# Fitting a Minibinder to the Strands and Loops of Hcp

How does a small helical protein grip a surface of β-strands and loops that is rich in polar groups? Every polar group it buries gives up water and needs a new partner. That is the problem at this site on Hcp, the needle protein of the bacterial type VI secretion system.

The target sequence is: MAAPRTAQLKVDGCEDREVTYVQYQFNQQIDVEGQPTGTTRGGVINLKVKSTDAGNTDLLEWTCDSYGSKNGTITWPNKLGGIMKTLSFIDAYCVSYEEVYDDTNTDRMYESITITCRQLTVTGKGSVEYDNHWAL

The starting binder, 78 residues long, is: SNEYEDMEPKSAEKLAKTLTLIVKSSVKKGVVSKKNQKEFDKVAAQFRKDLKNGDKNAYKNLSKLMKMIDYYFELARQ

Computed backbone of the complex, before any changes:
């Protein structure tokens, strides 16, 4: 069995990053009968990425720029070397940034980010498009 | 041999449309040049033609669109 490949993060103006963790979700509020009472909420993605050898600060700079939205994709493979899924985000802000350097174990350096976007499109076998309808 | 070959044609079309929207948004923000948008749109048009004809080369062009996005994002990095 082939070793697992990792997901890849591509953001405009940033270096491509190897992703070791990706989490996103969609949810609705429900009433006491279990039926939806509001619109679906989504567009938030939590990521852990490997640090680069070059001391790159691009993701931190993105986080510190409250007005700078960016576009990008996250892709991850299936077991057969194809692409299982692509997340495409449009008008995204990086709203949380954490860098960890742990000298007690080599290769324990990573960056964690949270992004929120106006439009999130998920494509795999099927597809879903989600839009938060933010004002200009 | 292509990383997108398991994708349903409708999903492949949606991905290409979404990448086109990314390029348009990026042009509006000044991140991608209009010249590069024209080149992207040419490949996207060929993708749609090949997909409509059932030509497996459509998936090679989808891969190319993704690589073009990667290149444009790298150019914008400075």
């Amino acid at each position: 069995m082939a070793a697992p490949r990792t997901a890849q993060l591509k953001v405009d103006g940033c270096e491509d990053r190897e992703v070791t963790y990706v989490q996103y979700q969609f949810n609705q509020q429900i009433d006491v009968e279990g039926q939806p009472t509001g619109t679906t909420r989504g567009g938030v993605i939590n990521l852990k990425v490997k640090s680069t050898d070059a001391g790159n600060t691009d993701l931190l700079e993105w986080t510190c720029d409250s007005y700078g939205s960016k576009n990008g994709t996250i892709t991850w493979p299936n077991k057969l070397g194809g692409i299982m899924k692509t997340l495409s985000f449009i008008d995204a802000y990086c709203v949380s940034y954490e860098e960890v350097y742990d000298d007690t174990n080599t290769d324990r350096m990573y960056e964690s980010i949270t992004i929120t976007c106006r439009q999130l499109t998920v494509t795999g076998k099927g597809s879903v498009e989600y839009d938060n309808h933010w004002a200009l | 041999s292509n990383e997108y070959e398991d994708m349903e044609p409708k999903s492949a079309e949606k991905l290409a449309k979404t990448l086109t929207l990314i390029v348009k948004s990026s042009v509006k923000k000044g991140v991608v040049s209009k010249k590069n948008q024209k080149e992207f749109d040419k490949v996207a048009a060929q993708f749609r033609k090949d997909l409509k004809n059932g030509d497996k080369n459509a998936y090679k062009n989808l891969s190319k669109l993704m690589k073009m996005i990667d290149y444009y994002f790298e150019l914008a990095r400075q």

All structures here are computed, and the effects on binding are predictions that no experiment has checked. Each round applies mutations to the baseline, the best design so far.

## The N-terminal loop and helix 1

Problem: Binder E3 rests against target G82 and I83, sharing a backbone hydrogen bond with I83, while binder M7 grazes target T123 and G124. What do E3→I and M7→S do together?

Solution: The modelled interaction gets much weaker, and the baseline stays. No reliable binding pose emerges. Losing the negative charge or the long nonpolar side chain could each be responsible.

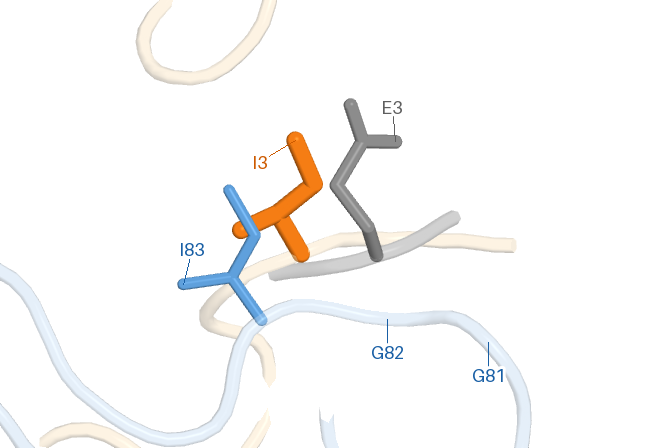
E3→I is shown near target G81, G82 and I83, with the old side chain gray, the new one orange and target residues blue. Each close-up shows one of several predicted models, with close polar atoms joined by dashes; the discussion ignores those that don't recur across predictions.

Problem: Suppose E3→Q, beside target G82 and I83, comes with S26→R, which replaces a serine hydrogen-bonded to target N71. What follows?

Solution: Again the modelled interaction is far weaker, and both mutations are dropped. The binder cannot be placed with confidence. Glutamine keeps glutamate's shape without its charge, but arginine might also crowd target N71.

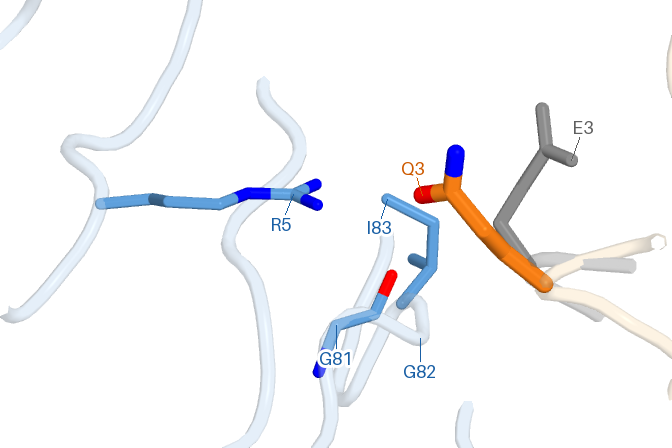
E3→Q is overlaid on the earlier pose, near target R5, G82 and I83.

Problem: Binder L21, on helix 1, lies against target I90. How does L21→K fare?

Solution: The modelled interaction gets stronger, and K21 enters the baseline. Lysine still touches target I90 and adds a salt bridge to target E129, while binder S11 gains a hydrogen bond to the target's G124 backbone. Its carbon chain probably does leucine's job while the charged tip reaches a new partner.

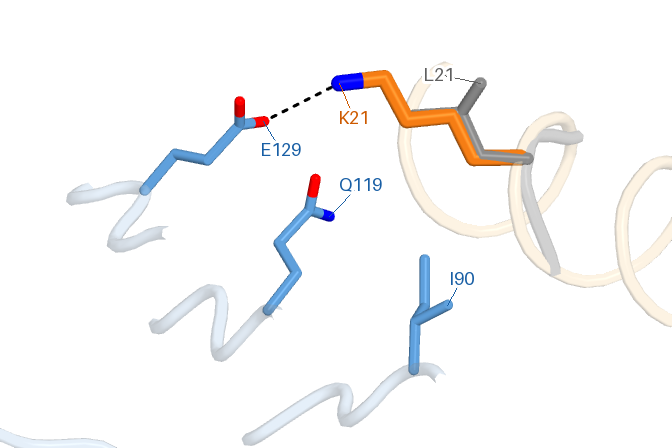
L21→K is shown with target I90, Q119 and E129.

Problem: Binder Y4 leans on target I83. What happens when Y4→F removes its hydroxyl?

Solution: The modelled interaction is about the same, so the baseline keeps tyrosine. F4 still meets target I83, suggesting that the ring provides the contact. Elsewhere, binder L15 loses touch with target T86.

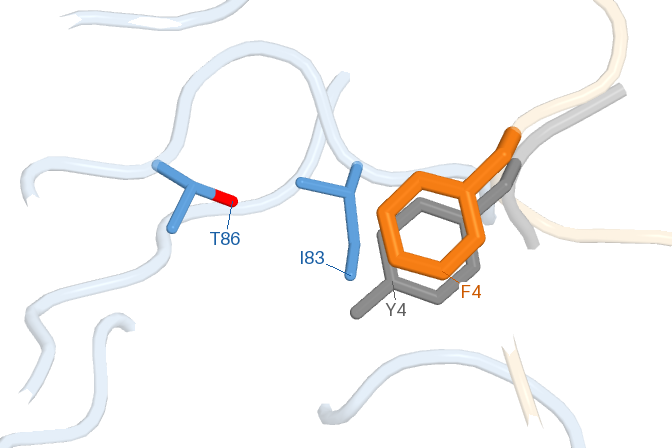
Y4→F is shown beside target I83 and T86.

Problem: Binder E3 still adjoins target G82 and I83, and binder M7 now sits against target T123. What would you expect from E3→K with M7→L?

Solution: The modelled interaction becomes much weaker, and the pair is discarded. K3 preserves the packing and backbone bond, L7 only brushes target I83, T123 and G124, and binder S25 gains a hydrogen bond to target D91. Charge reversal or looser packing may contribute, but these contacts hardly explain so large a loss.

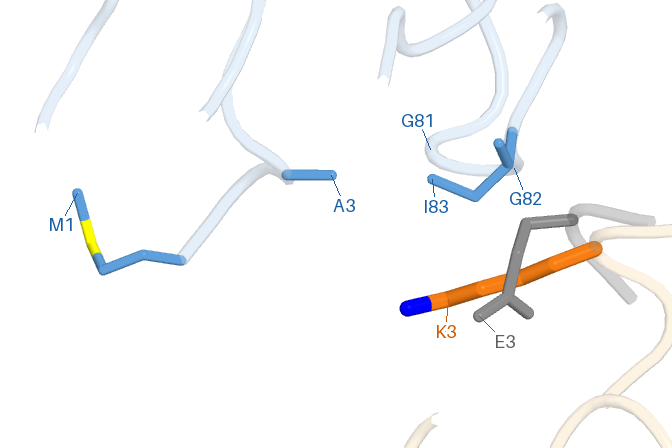
E3→K is shown with target M1, A3, G82 and I83.

## The helices near target D12 and N71

Problem: On helix 3, binder F73 spreads across target K10, V11, D12, N71 and G72. What does F73→L do?

Solution: It makes the modelled interaction weaker, so F73 stays. Leucine reaches only target K10 and D12, and binder L15 and V31 lose their contacts with target T86 and D12, respectively. A flat ring probably covers this patch better than a smaller, branched side chain.

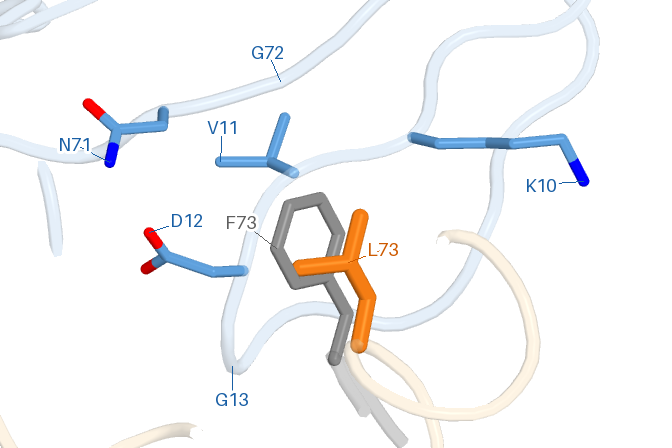
F73→L is shown among target K10, V11, D12, N71 and G72.

Problem: Binder K29 hydrogen-bonds to the backbone and side chain of target S69 and forms a salt bridge with target D91. How does the interface respond to K29→I?

Solution: The modelled interaction gets far weaker, and lysine is retained. I29 merely skims target D12, S69 and N71, and binder S11 loses its bond to target G124. The likely cause is that a short hydrocarbon cannot replace lysine's reach, charge or hydrogen bonding.

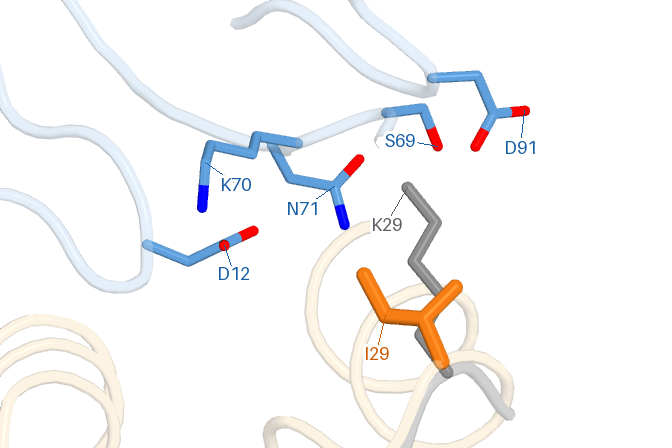
K29→I is shown with target D12, S69, N71 and D91.

Problem: E3→S shortens the binder residue beside target G82 and I83, while K29→E reverses the charge facing target S69 and D91. What is the result?

Solution: The result is a much weaker modelled interaction, and neither mutation is kept. There is no dependable pose to inspect. Repulsion between binder E29 and target D91 is plausible, though its effect cannot be separated from that of S3.

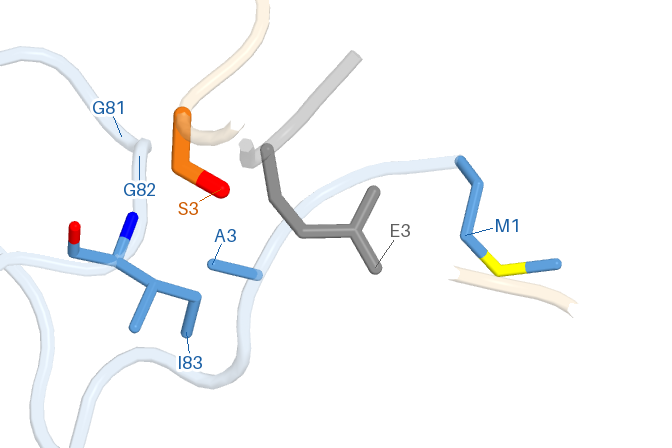
E3→S is overlaid on the earlier pose, near target G81, G82 and I83.

Problem: Now take M7→I, at the contact with target T123, and K29→T, at the contacts with target S69 and D91. Which way does this round go?

Solution: The modelled interaction weakens sharply, leaving the baseline in place. The binder's position is again uncertain. Losing lysine would fit the result of K29→I alone, although I7 may add its own penalty.

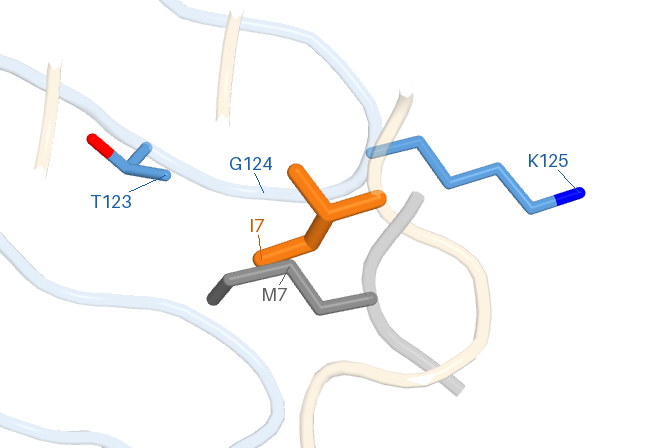
M7→I is shown near target T123, G124 and K125.

## The edges of the interface

Problem: Binder D6 has no stable target contact. Binder S11 touches target G126 and hydrogen-bonds to the backbone of target G124 and G126. What comes of D6→V with S11→A?

Solution: The modelled interaction holds roughly level, and the baseline stands. A11 keeps the packing but loses the hydrogen bonds, and V6 grazes target M84 and K125. Binder M66 picks up target T73, while binder K14 leaves target T121. Either the serine's bonds matter little or the gains offset them.

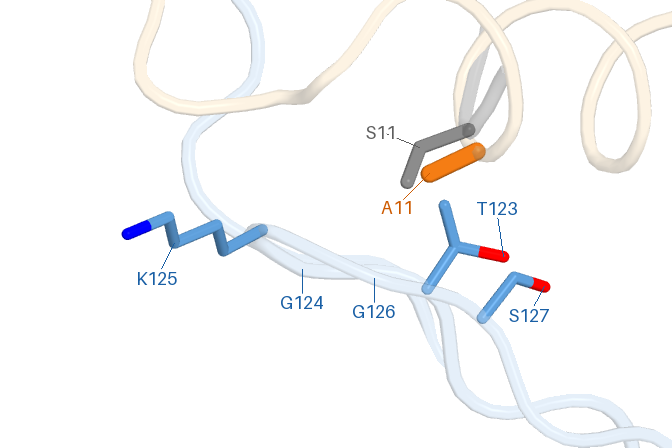
S11→A is shown beside target G124, K125 and G126.

Problem: Binder D70 lies against target K10 in a salt bridge, but also sits near the like-charged target D16. What does D70→K bring?

Solution: The modelled interaction gets much weaker, so D70 remains. No trustworthy pose is found. Turning attraction to target K10 into repulsion probably outweighs any relief near target D16.

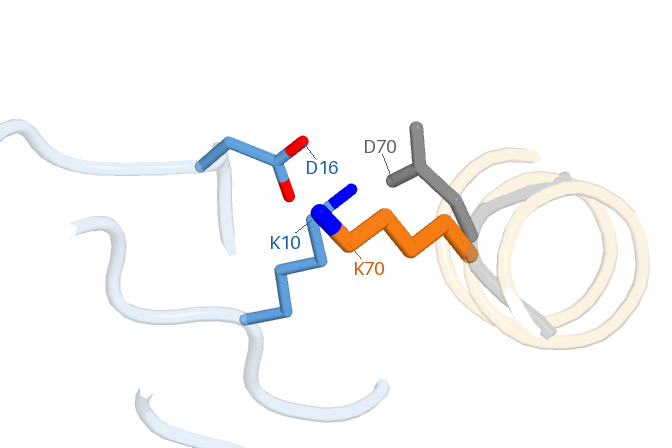
D70→K is overlaid on the earlier pose, with target K10 and D16.

Problem: Binder R77 runs along target G13, C14 and E15. How does R77→H compare?

Solution: The modelled interaction barely changes, and arginine stays. Histidine covers the same loop and adds a hydrogen bond to target D58, without evident benefit. Covering the loop may matter more than which of these side chains does it.

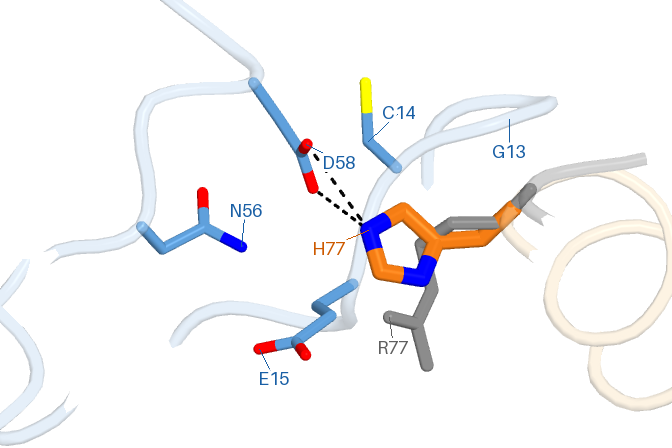
R77→H is shown with target G13, C14, E15 and D58.

## The face of the target's strands

Problem: Binder I22 sits against target N71 and I90. What happens with I22→M?

Solution: The modelled interaction grows stronger, and M22 joins the baseline. It keeps both contacts, extends to target G72 and S88, and hydrogen-bonds through its backbone to target N71. Nearby, binder S25 bonds to target D91, and binder K29 settles against target S69 and bonds to N71.

Binder S11 loses its bond to target G124, and binder L15 leaves target T86. Even so, flexible, unbranched methionine seems to seat this part of the helix better.

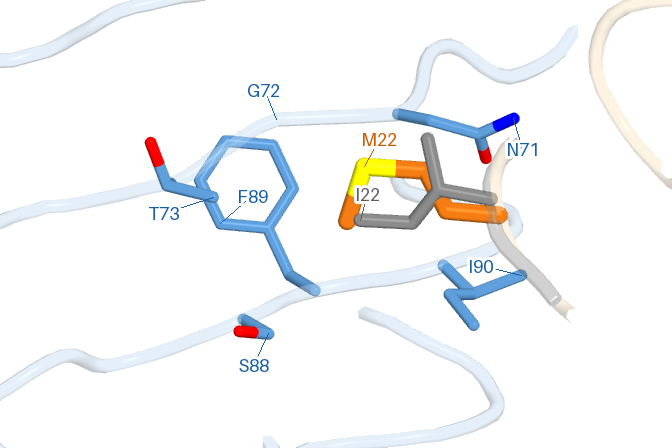
I22→M is shown among target N71, G72, S88 and I90.

Problem: Binder E3 touches target G82 and I83, with its backbone bond to I83, and binder M7 lightly brushes target T123 and G124. What do you predict for E3→D with M7→Y?

Solution: The modelled interaction gets stronger, and both mutations carry forward. D3 loses the packing but retains the charge and backbone bond. Y7 presses against target T123 and G124 and hydrogen-bonds to the T86 side chain and the T86 and T123 backbones. Binder S11 trades a bond to the target's K125 backbone for one to G124, and binder F73 loses target G72.

A ring with a polar tip plausibly suits this threonine-rich surface, but neither mutation is tested alone.

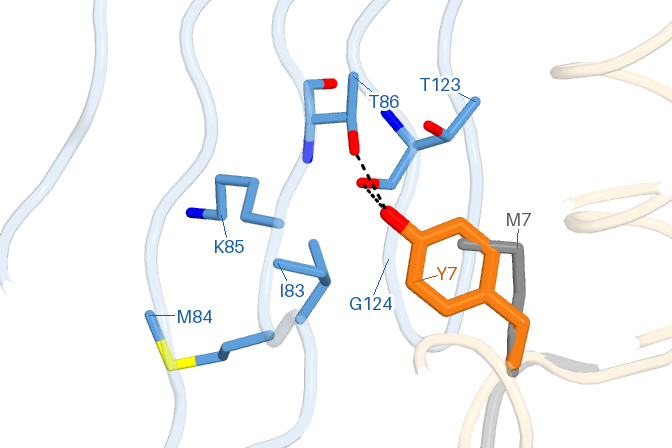
M7→Y is shown with target T86, T123 and G124.

Problem: Binder Y4 rests on target I83, whereas binder K28 has no persistent target partner. What does Y4→F do alongside K28→R?

Solution: The pair gives a stronger modelled interaction and becomes the baseline. F4 stays on target I83, and R28 still lacks a steady partner. Binder Y7 gains a hydrogen bond to the target's T123 side chain, and binder F73 recovers target G72. Contacts at the mutated positions do not explain the gain. Y4→F alone is neutral on an earlier baseline, but that different setting prevents us from crediting R28.

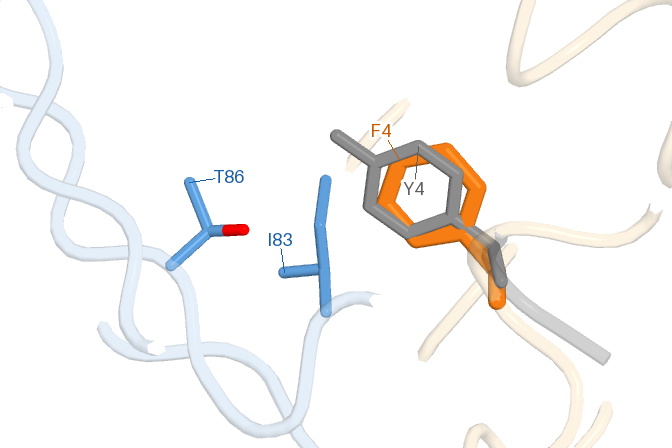
Y4→F is shown next to target I83 and T86.

Problem: Binder S25 hydrogen-bonds to target N71 and D91. What follows from S25→E?

Solution: The modelled interaction gets weaker, and serine stays. E25 loses both bonds and brings a negative charge close to target D91. Binder M22 loses its bond to target N71 and its contact with S88, and binder Y7 loses its bond to the target's T123 side chain.

Farther away, binder E8 gains a backbone bond with target K125, binder R77 forms a salt bridge with target E15, and binder D70 nears target D16. Repulsion and lost bonds probably outweigh the gains.

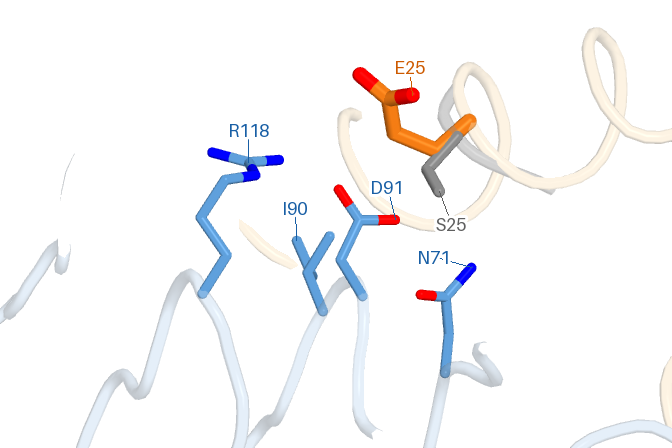
S25→E is shown with target N71, I90, D91 and R118.

## The whole interface

The best design carries E3→D, Y4→F, M7→Y, L21→K, I22→M and K28→R. Its modelled interaction is far stronger than the starting binder's, and its interface is confidently predicted.

Its sequence is: SNDFEDYEPKSAEKLAKTLTKMVKSSVRKGVVSKKNQKEFDKVAAQFRKDLKNGDKNAYKNLSKLMKMIDYYFELARQ

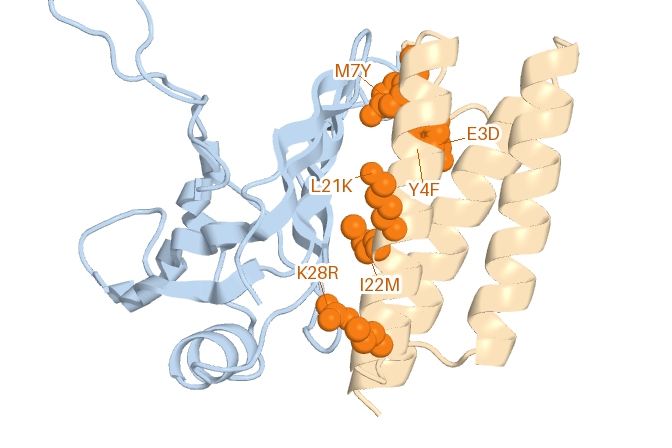
The final complex shows the target in pale blue and the binder in pale orange, with side chains that differ from the start as orange spheres.

So what does Hcp want from a binder? On helix 1, the predictions favor lysine at 21 to reach target E129, flexible methionine at 22 over target N71 and I90, a small hydrogen-bonding residue at 25, and lysine at 29 for target S69 and D91. On helix 3, they favor an acid at 70 opposite target K10 and an aromatic ring at 73, while position 77 accepts arginine or histidine.

In the binder's N-terminal loop, either tyrosine or phenylalanine at 4 covers target I83. An acid at 3 and tyrosine at 7 are favored too, though that evidence comes only from paired mutations. The predictions argue against placing an acid near target D91, facing target K10 with lysine, stripping the charge from binder K29, or trading the ring of binder F73 for leucine.